The target is a high molecular weight rubredoxin from bacteria, possibly a single domain of it. The binder is a 68-residue minibinder, and the first parent is the starting design.

Target sequence: MPLDPTTINKIMWSIPNILCLIGSRHEDEWNAMTQSWVTQVAMEPVLVAVSIDTTAVTNRLIKAGGSFSINIWDRTDTRPFVKFSKPATKQGMTLNERPIREGVTGTPIFEEAVAYLECSVWETVACGTHDLFIGEVVDADIVGADGIGDVARMEDTRMKYGGVKRGGH

Starting binder sequence: KVDFSKLDDDEFLEYARELANSDDPDDHDEFDELMHYWVRNGDDGDEEMLDALTSILNNGKAYLELVQ

A model of the two together, with the target as the first chain:
Amino acid sequence: MPLDPTTINKIMWSIPNILCLIGSRHEDEWNAMTQSWVTQVAMEPVLVAVSIDTTAVTNRLIKAGGSFSINIWDRTDTRPFVKFSKPATKQGMTLNERPIREGVTGTPIFEEAVAYLECSVWETVACGTHDLFIGEVVDADIVGADGIGDVARMEDTRMKYGGVKRGGH
Amino acid sequence: KVDFSKLDDDEFLEYARELANSDDPDDHDEFDELMHYWVRNGDDGDEEMLDALTSILNNGKAYLELVQ
């Protein structure tokens, strides 16, 4: 029996998700992407997973570069996430005119983030429309002046992603 | 059909506000299109426009579907 899209979307949109920027890089190509499908999946090693549409630039860059970063904002600052719903424009050490530095994995770290994780790809699992990238955390820091605080999440915005409606790139 | 490229900033914001606060689902779909147009074509450094559009989004009745 077909699932009711309205019911599925309501349920999926009610699940709390972090809101972050996923940084990626291969050679001279850099990107960052607004993402909410992120979770810890193991404690030893410390593994996190991100689910990325197979058609996204970030998907290709994670596959080629073997790494990704997770950049976290304070919940009071949700402005960056609107502009990273397209392939980012790099000018010097900025993405979409927001300052970055190169992390230990070579991926972009946003100077405005209050915390970040850098991950080396551990395993990639094909999930139809998306690939699940499982990454081992290889570097991490809390860099916000007042600590990490209360982090940005999808519920702090009227942005939506998930369910069975069209949502890919 | 409104040609988004012919709107100046004030017209753009007023249209965004109108669409986001409408009760008509078709206006919410148009709002999503308008926001994605700005994401693709707007000045990445225009913080005032970003602040205004983010406020309209978060205080309105429409939502923005993320593009992954």
């Amino acid at each position: 029996m077909p699932l009711d899209p309205t019911t599925i979307n309501k349920i999926m949109w009610s699940i709390p998700n972090i809101l972050c920027l996923i940084g990626s890089r291969h050679e001279d190509e850099w990107n960052a992407m607004t993402q909410s499908w992120v979770t810890q999946v193991a404690m030893e090693p410390v593994l996190v997973a991100v689910s990325i549409d197979t058609t996204a630039v970030t998907n290709r860059l994670i596959k080629a570069g073997g790494s990704f970063s997770i950049n976290i904002w304070d919940r009071t600052d949700t402005r960056p996430f609107v502009k990273f719903s397209k392939p980012a424009t790099k000018q010097g050490m900025t993405l979409n005119e927001r300052p970055i530095r190169e992390g230990v994995t070579g991926t972009p770290i946003f100077e405005e983030a209050v915390a970040y994780l850098e991950c080396s790809v551990w395993e990639t699992v094909a999930c139809g429309t998306h690939d699940l990238f499982i990454g081992e955390v290889v570097d991490a820091d809390i860099v916000g002046a007042d600590g990490i605080g209360d982090v940005a999440r999808m519920e702090d915005t009227r942005m939506k992603y998930g369910g069975v409606k069209r949502g890919g790139h | 059909k409104v040609d988004f490229s012919k709107l100046d900033d004030d017209e753009f914001l007023e249209y965004a506000r109108e669409l986001a606060n409408s009760d008509d689902p078709d206006d919410h779909d148009e709002f999503d299109e308008l926001m994605h147009y700005w994401v693709r074509n707007g000045d990445d450094g225009d913080e005032e426009m970003l602040d205004a559009l983010t406020s309209i989004l978060n205080n309105g009745k429409a939502y923005l579907e993320l593009v992954q």

The site on the target is rich in positive charge: Arg79, Lys83 and Lys86 on helices, and Arg158, Lys160, Lys165 and Arg166 on loops. Between these lie greasier patches, with Val82, Met154, Met159, Tyr161 and Trp13. The strand residues Met33, Thr34 and Gln35 form one edge.

The starting binder meets this surface with helix 2 (Trp38, Val39), an acidic loop (Asp43, Asp44), helix 3 (Glu47 to Asn58) and a C-terminal tail (Gly60 to Gln68). Structures and outcomes alike are computed: each binding effect is a prediction read from a modelled interface, and none has been measured. Each candidate below is compared with the parent, the best design so far.

## Candidate 1: Val39 to Tyr, Thr54 to Glu

Val39 sits on helix 2 and Thr54 on helix 3. Verdict on the pair: predicted destabilizing for binding, so the parent stays. In the parent, Val39 packs against target Val82 and Lys86, and its backbone hydrogen-bonds to Lys83. Tyr39 keeps Val82, but its backbone bond moves to Lys86. Thr54 packs on Arg79, and Glu54 forms a salt bridge with it instead. The whole binder shifts, and Trp38 loses its packing on Lys83. Perhaps the bulkier Tyr forces that shift, but the two mutations are not separated.

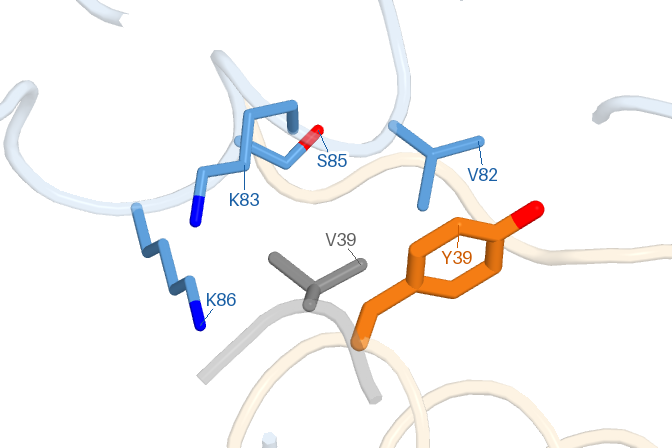
Val39 to Tyr near target Val82, Lys83, Ser85 and Lys86, with the old side chain in gray, the new one in orange and the target's residues in blue. Throughout, dashed lines are the polar contacts of just the one model drawn; some don't hold up in repeat predictions, and the text doesn't count them.

## Candidate 2: His36 to Asp, Glu65 to Arg, Leu66 to Gln, Val67 to Ala

His36 is on helix 2, and the other three are neighbors in the tail. The quadruple variant should bind the target much less tightly than the parent, by prediction, and is dropped. In the parent, Leu66 nestles among target Thr34, Met154, Met159 and Tyr161, Val67 packs on Ser85, Glu65 lies near Lys160 and Arg166, and His36 has no steady contact. The model finds no reliable placement for the variant, so no new contacts can be read. A likely contributor is polar Gln66 replacing a greasy side chain among greasy neighbors, though any of the four could share the blame.

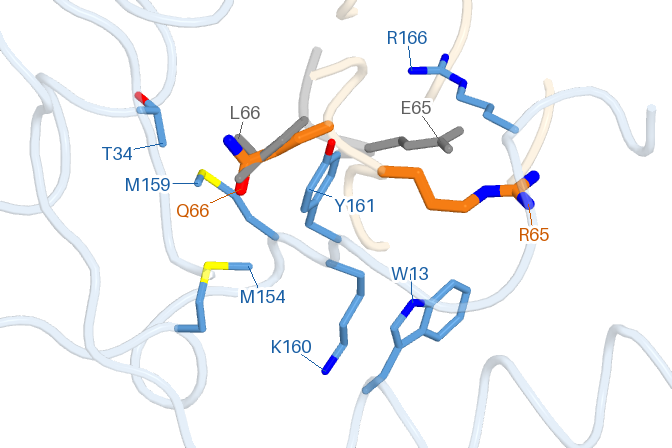
Leu66 to Gln and Glu65 to Arg, with target Met154, Met159, Lys160, Tyr161 and Arg166 among the residues drawn.

## Candidate 3: Leu57 to Phe, Tyr63 to Arg, Leu66 to Met

Leu57 is on helix 3; Tyr63 and Leu66 are in the tail. The triple variant's predicted grip on the target is looser than before, and the parent is kept. Phe57 gains contacts, reaching Val82 and Met159 as well as Arg158. Met66 holds its old neighbors and adds Gln35. Arg63 still packs on Arg158 and Lys160, and its side chain hydrogen-bonds to the backbone of Met159, but it now sits close to Arg158. Asn58 loses its bond to the backbone of Arg158. Like charges at position 63 are a plausible cost, though the set does not isolate it.

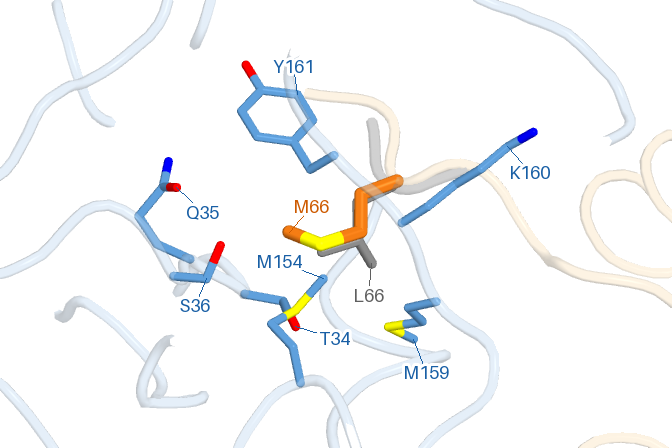
Leu66 to Met beside target Thr34, Gln35, Met154, Met159 and Tyr161.

## Candidate 4: Leu66 to Asn, Val67 to Asp

Both residues sit in the tail. Relative to the parent, the predicted affinity of this binder for the target is greatly lowered, so the parent stays. Leu66 starts in its pocket of Thr34, Met154, Met159 and Tyr161, with a backbone-to-backbone hydrogen bond to Lys160, and Val67 packs on Ser85. Again the model offers no trustworthy placement, so the new side chains' contacts are unknown. Asn66 is small and polar where the surroundings are largely greasy, which may be the problem, but Asp67 changes at the same time.

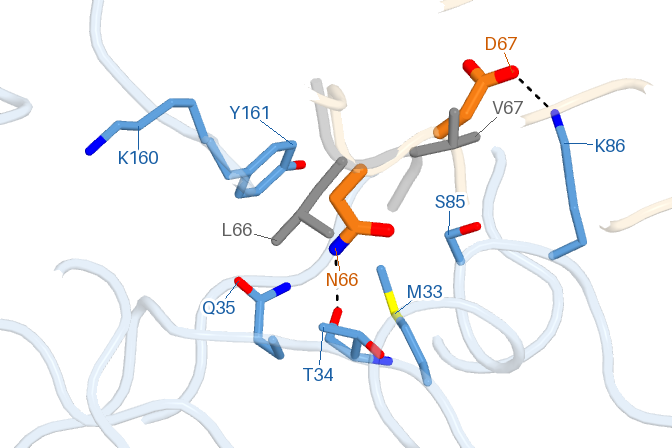
Leu66 to Asn and Val67 to Asp, with target Thr34, Gln35, Ser85 and Tyr161 among the residues drawn.

## Candidate 5: Gln68 to Leu

Gln68 is the binder's last residue. Verdict: predicted stabilizing for binding, and this variant becomes the new parent. Gln68 packs on target Met33 and Tyr161. Leu68 keeps Tyr161, gives up Met33, and adds Thr34, Gln35 and Ser85. Elsewhere, the backbones of Trp38 and Gly42 now hydrogen-bond to Lys83, while Leu66 loses Thr34 and Met154. This is a single mutation, so the gain belongs to it. A greasy side chain probably pays less than Gln does for leaving water.

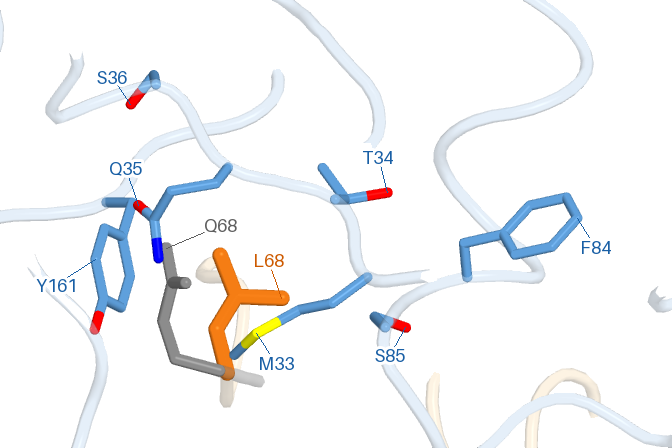
Gln68 to Leu against target Thr34, Gln35, Ser85 and Tyr161, with Met33 also drawn.

## Candidate 6: His36 to Gln

His36 lies on helix 2, at the edge of the interface. The His36 to Gln variant should bind the target about as well as the parent, by prediction, so the parent is unchanged. His36 only grazes target His169, and Gln36 has no steady contact at all. With so little touching the target beforehand, there is probably little to lose.

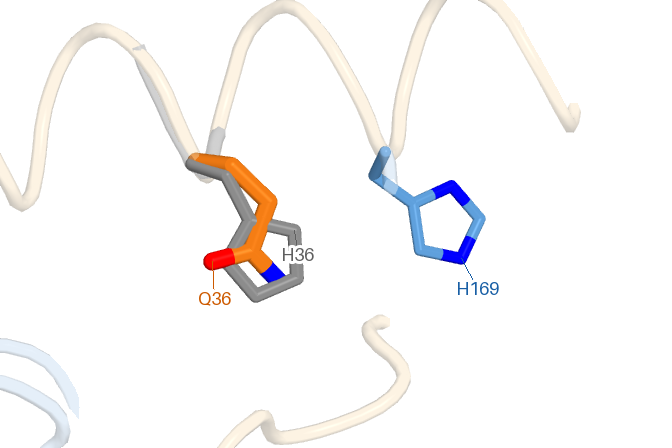
His36 to Gln near target His169.

## Candidate 7: Val67 to Ala

Val67 is next to last in the tail. The variant's predicted grip on the target is about as tight as before, and the parent stays. In the current parent, Val67 makes only glancing contact with target Ser85 and His169. Ala67 keeps a light touch on Ser85 alone. Trimming a side chain that is hardly buried probably costs little.

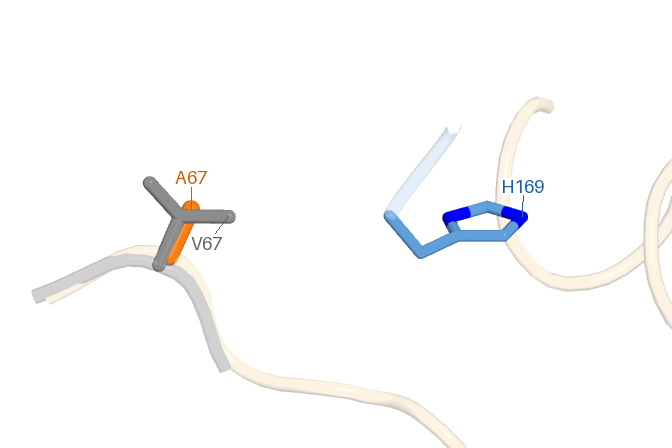
Val67 to Ala near target His169.

## Candidate 8: Leu57 to Ala

Leu57 faces the target from helix 3. Relative to the parent, the predicted affinity of this binder for the target is greatly lowered, and the mutation is not kept. Leu57 packs on Arg158, while Ala57 scarcely reaches it. Asp29 gains a salt bridge with Arg166, but Asp44 loses its hydrogen bond to Thr89 and its packing on Asn96. With only one mutation made, the loss is clearly tied to position 57. Ala is probably too small to cover the greasy part of the Arg158 side chain.

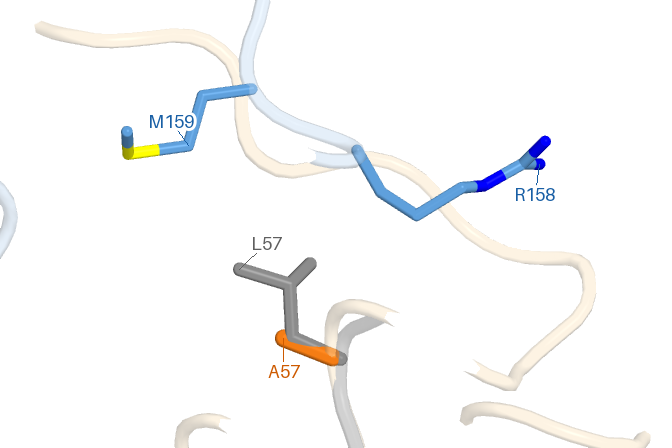
Leu57 to Ala beside target Arg158 and Met159.

## Candidate 9: His36 to Val, Arg40 to Glu, Leu68 to Arg

His36 and Arg40 are on helix 2, and Leu68 ends the tail. Verdict on the triple: predicted strongly destabilizing for binding, so the parent holds. Val36 finds no steady contact. Glu40 does gain a salt bridge with target Lys86, but Asp44 loses its own salt bridge with that same lysine. Arg68 leaves Thr34, Gln35 and Ser85 for Met33 and Asp53, keeping Tyr161. A charged side chain is probably a poor stand-in for Leu there, even with Asp53 nearby, although the combination leaves this unproven.

## Candidate 10: Asp44 to Ile

Asp44 sits in the loop between helices 2 and 3. The Asp44 to Ile variant should bind the target less tightly than the parent, by prediction, and the parent stays. Asp44 forms salt bridges with Lys83 and Lys86, hydrogen-bonds to Thr89 and packs on Asn96. Ile44 packs on the two lysines and adds a backbone hydrogen bond to Lys83. Glu47 picks up a salt bridge with Lys83, but that does not make up the difference. Opposite charge probably suits this pair of lysines better than a greasy side chain.

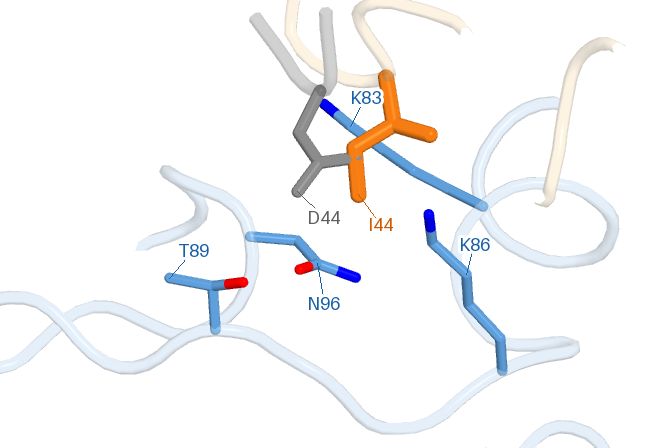
Asp44 to Ile near target Lys83, Lys86, Thr89 and Asn96.

## Candidate 11: Tyr63 to Asp, Val67 to Asp

Both positions are in the tail. The double variant's predicted grip on the target is tighter than before, and it becomes the new parent. Tyr63 packs on target Trp13, Arg158 and Lys160. Asp63 gives up Trp13, keeps Lys160 and forms a salt bridge with Arg158. Asp67 makes only light contact with Ser85 and Lys165. Asn58 gains a hydrogen bond to Thr78, while Gly60 loses its backbone bond to Arg158. Added negative charge beside a basic surface is a reasonable explanation, but the share of each Asp is unknown.

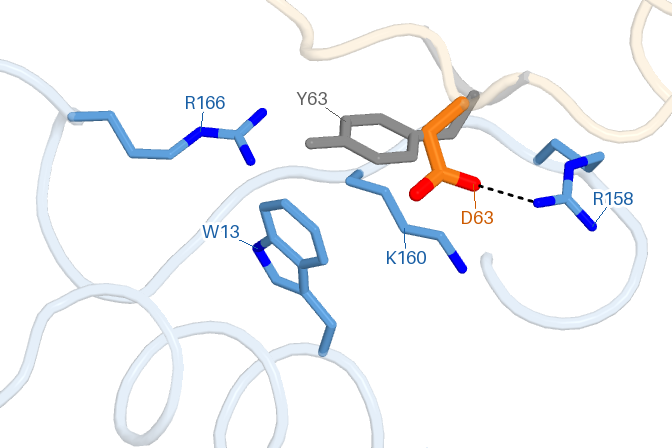
Tyr63 to Asp near target Trp13, Arg158, Lys160 and Arg166.

## Candidate 12: Ala62 to Asp, Leu66 to Val, Leu68 to His

All three lie in the tail. Relative to the parent, the predicted affinity of this binder for the target is greatly lowered, so nothing is carried forward. In the parent, the backbone of Ala62 hydrogen-bonds to Arg158, Leu66 packs on Met159 and Tyr161, and Leu68 covers Thr34, Gln35, Ser85 and Tyr161. The variant has no dependable modelled placement, so its contacts cannot be compared. Two Leu side chains give way to a smaller and a more polar one, which may weaken the tail's greasy anchor. Asp62 could matter too.

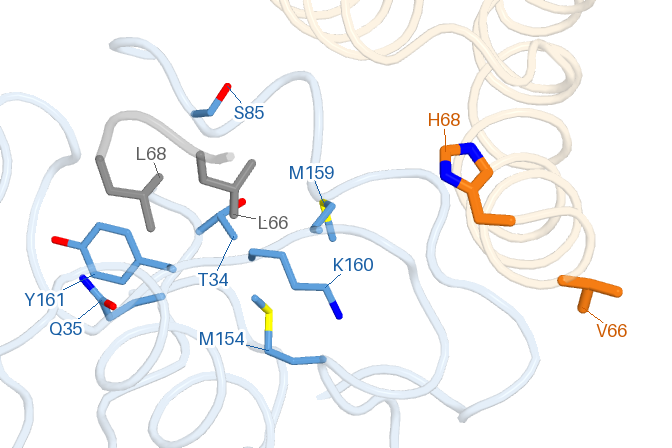
Leu68 to His and Leu66 to Val, laid onto the earlier design's pose, with target Thr34, Gln35, Met159 and Tyr161 among the residues drawn.

## Candidate 13: Lys61 to Pro, Glu65 to Asp

Both residues belong to the tail. Verdict on the pair: predicted strongly destabilizing for binding, and the parent stays. Pro61 keeps the backbone hydrogen bond to Arg158 that Lys61 makes. Asp65 keeps the salt bridge with Arg166 but loses Glu65's packing on Trp13, perhaps because it is shorter. Asp44 also loses its bond to Thr89. These changes look small beside the size of the predicted drop, so the contacts do not fully explain it.

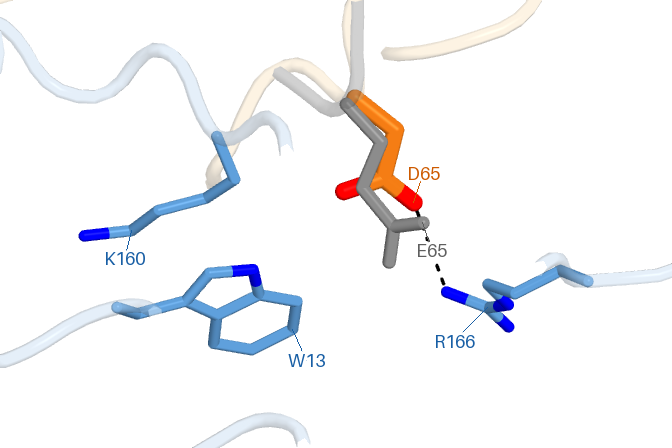
Glu65 to Asp near target Trp13, Lys160 and Arg166.

## Candidate 14: Asp63 to Ser

Position 63 is in the tail, facing the target's Arg158 loop. The Asp63 to Ser variant should bind the target less tightly than the parent, by prediction, and the parent is retained. Asp63 forms a salt bridge with Arg158; Ser63 makes a hydrogen bond to it instead. Packing on Lys160 survives, and Gly60 regains its backbone bond to Arg158. What disappears is the negative charge, which probably matters beside two basic residues.

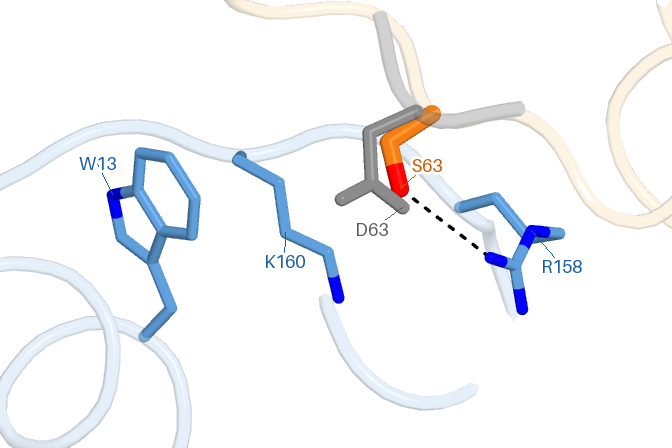
Asp63 to Ser beside target Trp13, Arg158 and Lys160.

## Candidate 15: Arg40 to Leu, Lys61 to Met, Glu65 to Arg

Arg40 is on helix 2; the others are in the tail. The triple variant's predicted grip on the target is much looser than before, so the parent remains. Glu65 packs on Trp13 and pairs with Arg166, whereas Arg65 only brushes Tyr161. Met61 lacks the backbone bond to Arg158, and Leu40 makes only faint contacts. The binder shifts, and the backbones of Trp38 and Val39 lose their bonds to Lys83. Swapping negative for positive charge near Arg166 is a plausible contributor, but the three mutations are tangled together.

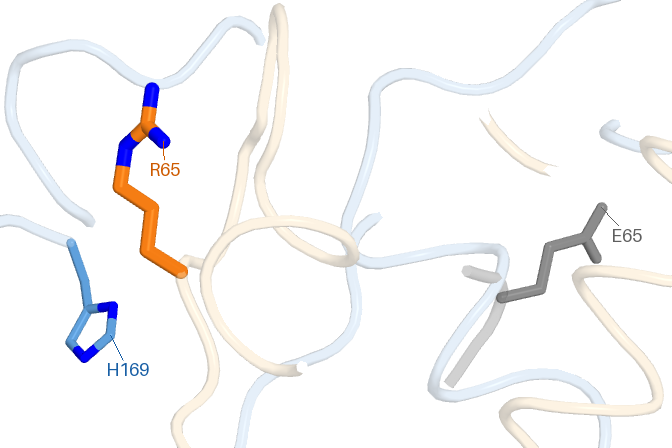
Glu65 to Arg near target His169, with the old binder laid onto the new pose.

## Candidate 16: Gly42 to Leu, Glu47 to Ser, Lys61 to Tyr, Asp67 to Ile

Gly42 is in the loop after helix 2, Glu47 is on helix 3, and the last two are in the tail. Relative to the parent, the predicted affinity of this binder for the target is greatly lowered, and the parent stays. Glu47 forms salt bridges with Arg79 and Arg98, and Ser47 touches nothing steadily. Leu42 loses Gly42's backbone bond to Lys83. Tyr61 keeps its backbone bond to Arg158, and Ile67 hardly meets Ser85. The binder also shifts. Losing the charge at position 47 probably hurts, though it is one change of four.

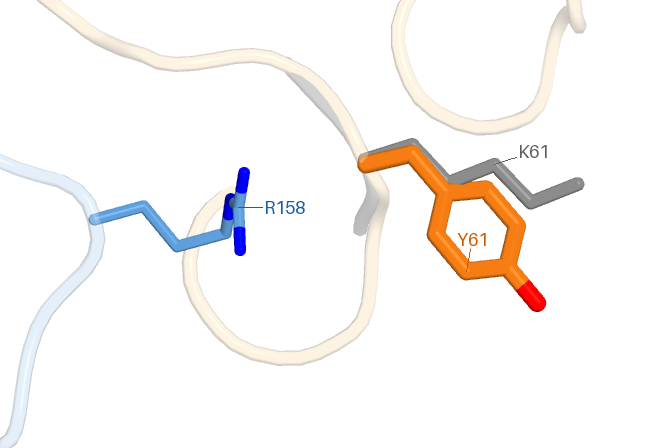
Lys61 to Tyr near target Arg158.

## Candidate 17: Asp29 to Glu, Gly45 to Ser, Thr54 to Leu, Glu65 to Tyr

These positions span helix 2, the acidic loop, helix 3 and the tail. Verdict on the set: predicted stabilizing for binding, and it becomes the new parent. Glu29 forms a salt bridge with Lys165, which Asp29 does not reach. Leu54 packs on Arg79 as Thr54 does, and Ser45 still only grazes Glu97. Tyr65 gives up the salt bridge with Arg166, but packs on Trp13, Lys160 and Lys165 and bonds backbone to backbone with Gly167. Trp38 and Val39 lose Val82. The broad aromatic face of Tyr65 may help by covering more surface, but credit stays with the set.

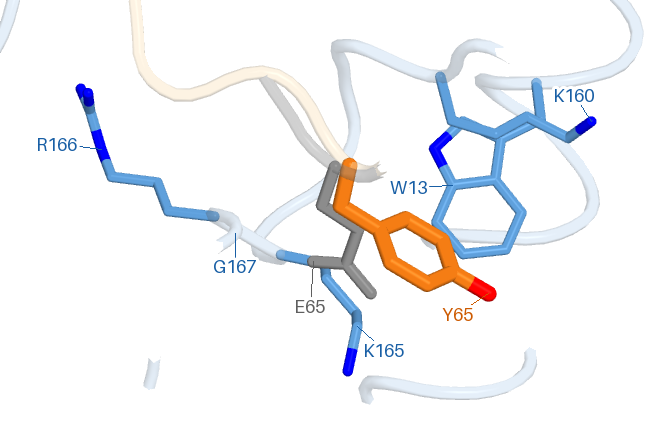
Glu65 to Tyr near target Trp13, Lys160, Lys165, Arg166 and Gly167.

## Candidate 18: Glu33 to Leu, Arg40 to Lys, Leu57 to Ile, Asp63 to Ser

The first two are on helix 2, Leu57 is on helix 3 and Asp63 is in the tail. The quadruple variant should bind the target less tightly than the parent, by prediction, and is set aside. Leu33 adds Gly168 to its His169 contact, and Lys40 has no steady contact. Ile57 barely meets Arg158, where Leu57 packs firmly. Ser63 keeps Lys160 but loses the salt bridges with Arg158 and Lys160. Lost charge at 63 is a fair suspect, since the same swap alone also lowers predicted binding in Candidate 14.

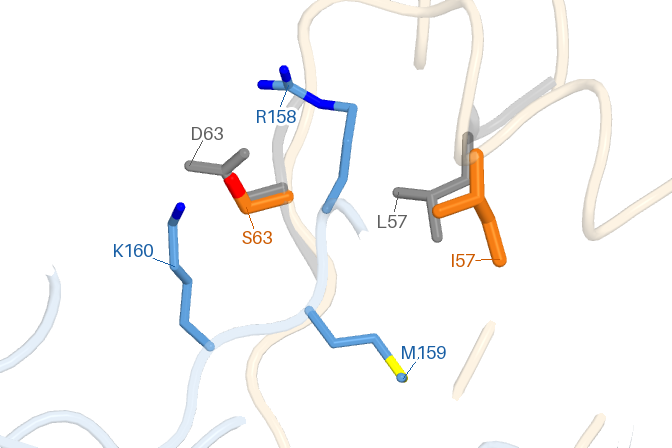
Asp63 to Ser and Leu57 to Ile near target Arg158, Met159 and Lys160.

## Candidate 19: Met35 to Phe, Asp63 to Tyr, Leu64 to Phe

Met35 is on helix 2, and the other two are in the tail. The triple variant's predicted grip on the target is tighter than before, and it replaces the parent. Met35 has no steady contact, while Phe35 packs on Val82. Phe64 adds Val82 to Leu64's contact with Met159 and keeps the backbone bonds to Arg158 and Lys160. Tyr63 trades salt bridges for packing on Arg158 and Lys160. Leu66 regains Met154. Larger aromatic side chains around Val82 probably bury more greasy surface, though no single mutation can be credited.

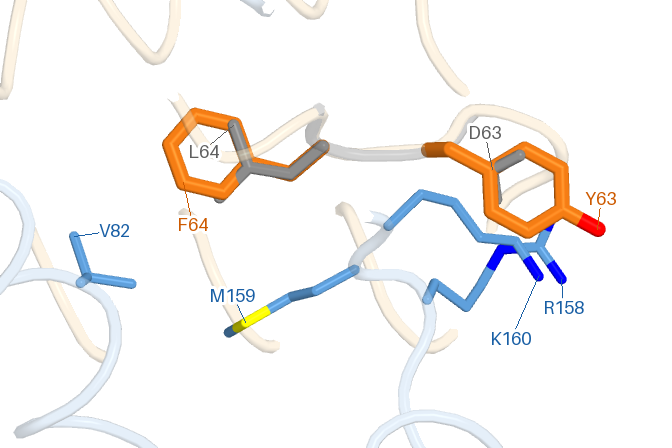
Leu64 to Phe and Asp63 to Tyr beside target Val82, Arg158, Met159 and Lys160.

## The best design and what the target wants

Candidate 19 is the best design overall, with predicted binding far better than that of the starting design.

Final binder sequence: KVDFSKLDDDEFLEYARELANSDDPDDHEEFDELFHYWVRNGDDSDEEMLDALLSILNNGKAYFYLDL

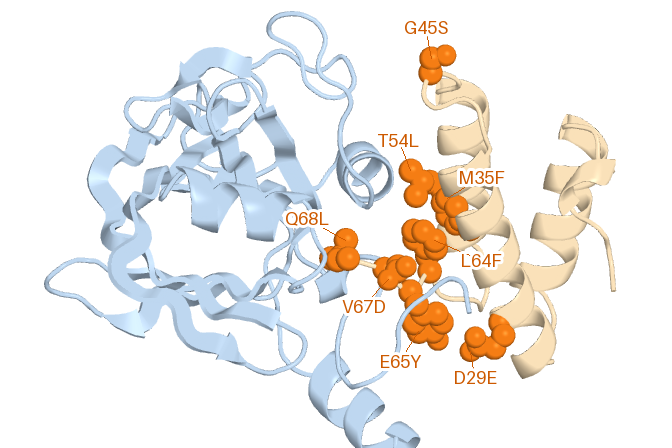
The whole final complex, with the target in pale blue, the binder in pale orange and the side chains that differ from the start as orange spheres.

The predictions favor a greasy tail anchor. Leu68 is the clearest case: it beats Gln on its own, and Arg and His appear there only in weaker sets. Leu66 sits among Met154, Met159 and Tyr161, and every set that replaces it is predicted to be weaker, though none isolates it. On helix 3, position 57 needs a side chain that covers Arg158. Leu does so, Ala alone costs a great deal, and Phe and Ile occur only in losing sets.

The basic patches favor acids in the right places. Asp44 serves Lys83 and Lys86 better than Ile does. Glu47 pairs with Arg79 and Lys83 in the final model, and its loss accompanies a large predicted drop. A new salt bridge is no guarantee, however: Glu54 and Glu40 each gain one within weaker sets.

Position 63 accepts more than one solution. Asp beats Ser directly, yet Tyr returns in the best design alongside two new Phe residues. At 65, Tyr belongs to a winning set, while Arg appears only in losing ones. Phe35 and Phe64, which both reach Val82, are promising but untested alone.

Positions 36 and 67 look forgiving, since Gln36 and Ala67 change little by themselves. The main things to avoid are polar side chains at 66, a shortened side chain at 57, and, more tentatively, positive charge at 63 or 65, beside the target's own Arg and Lys residues.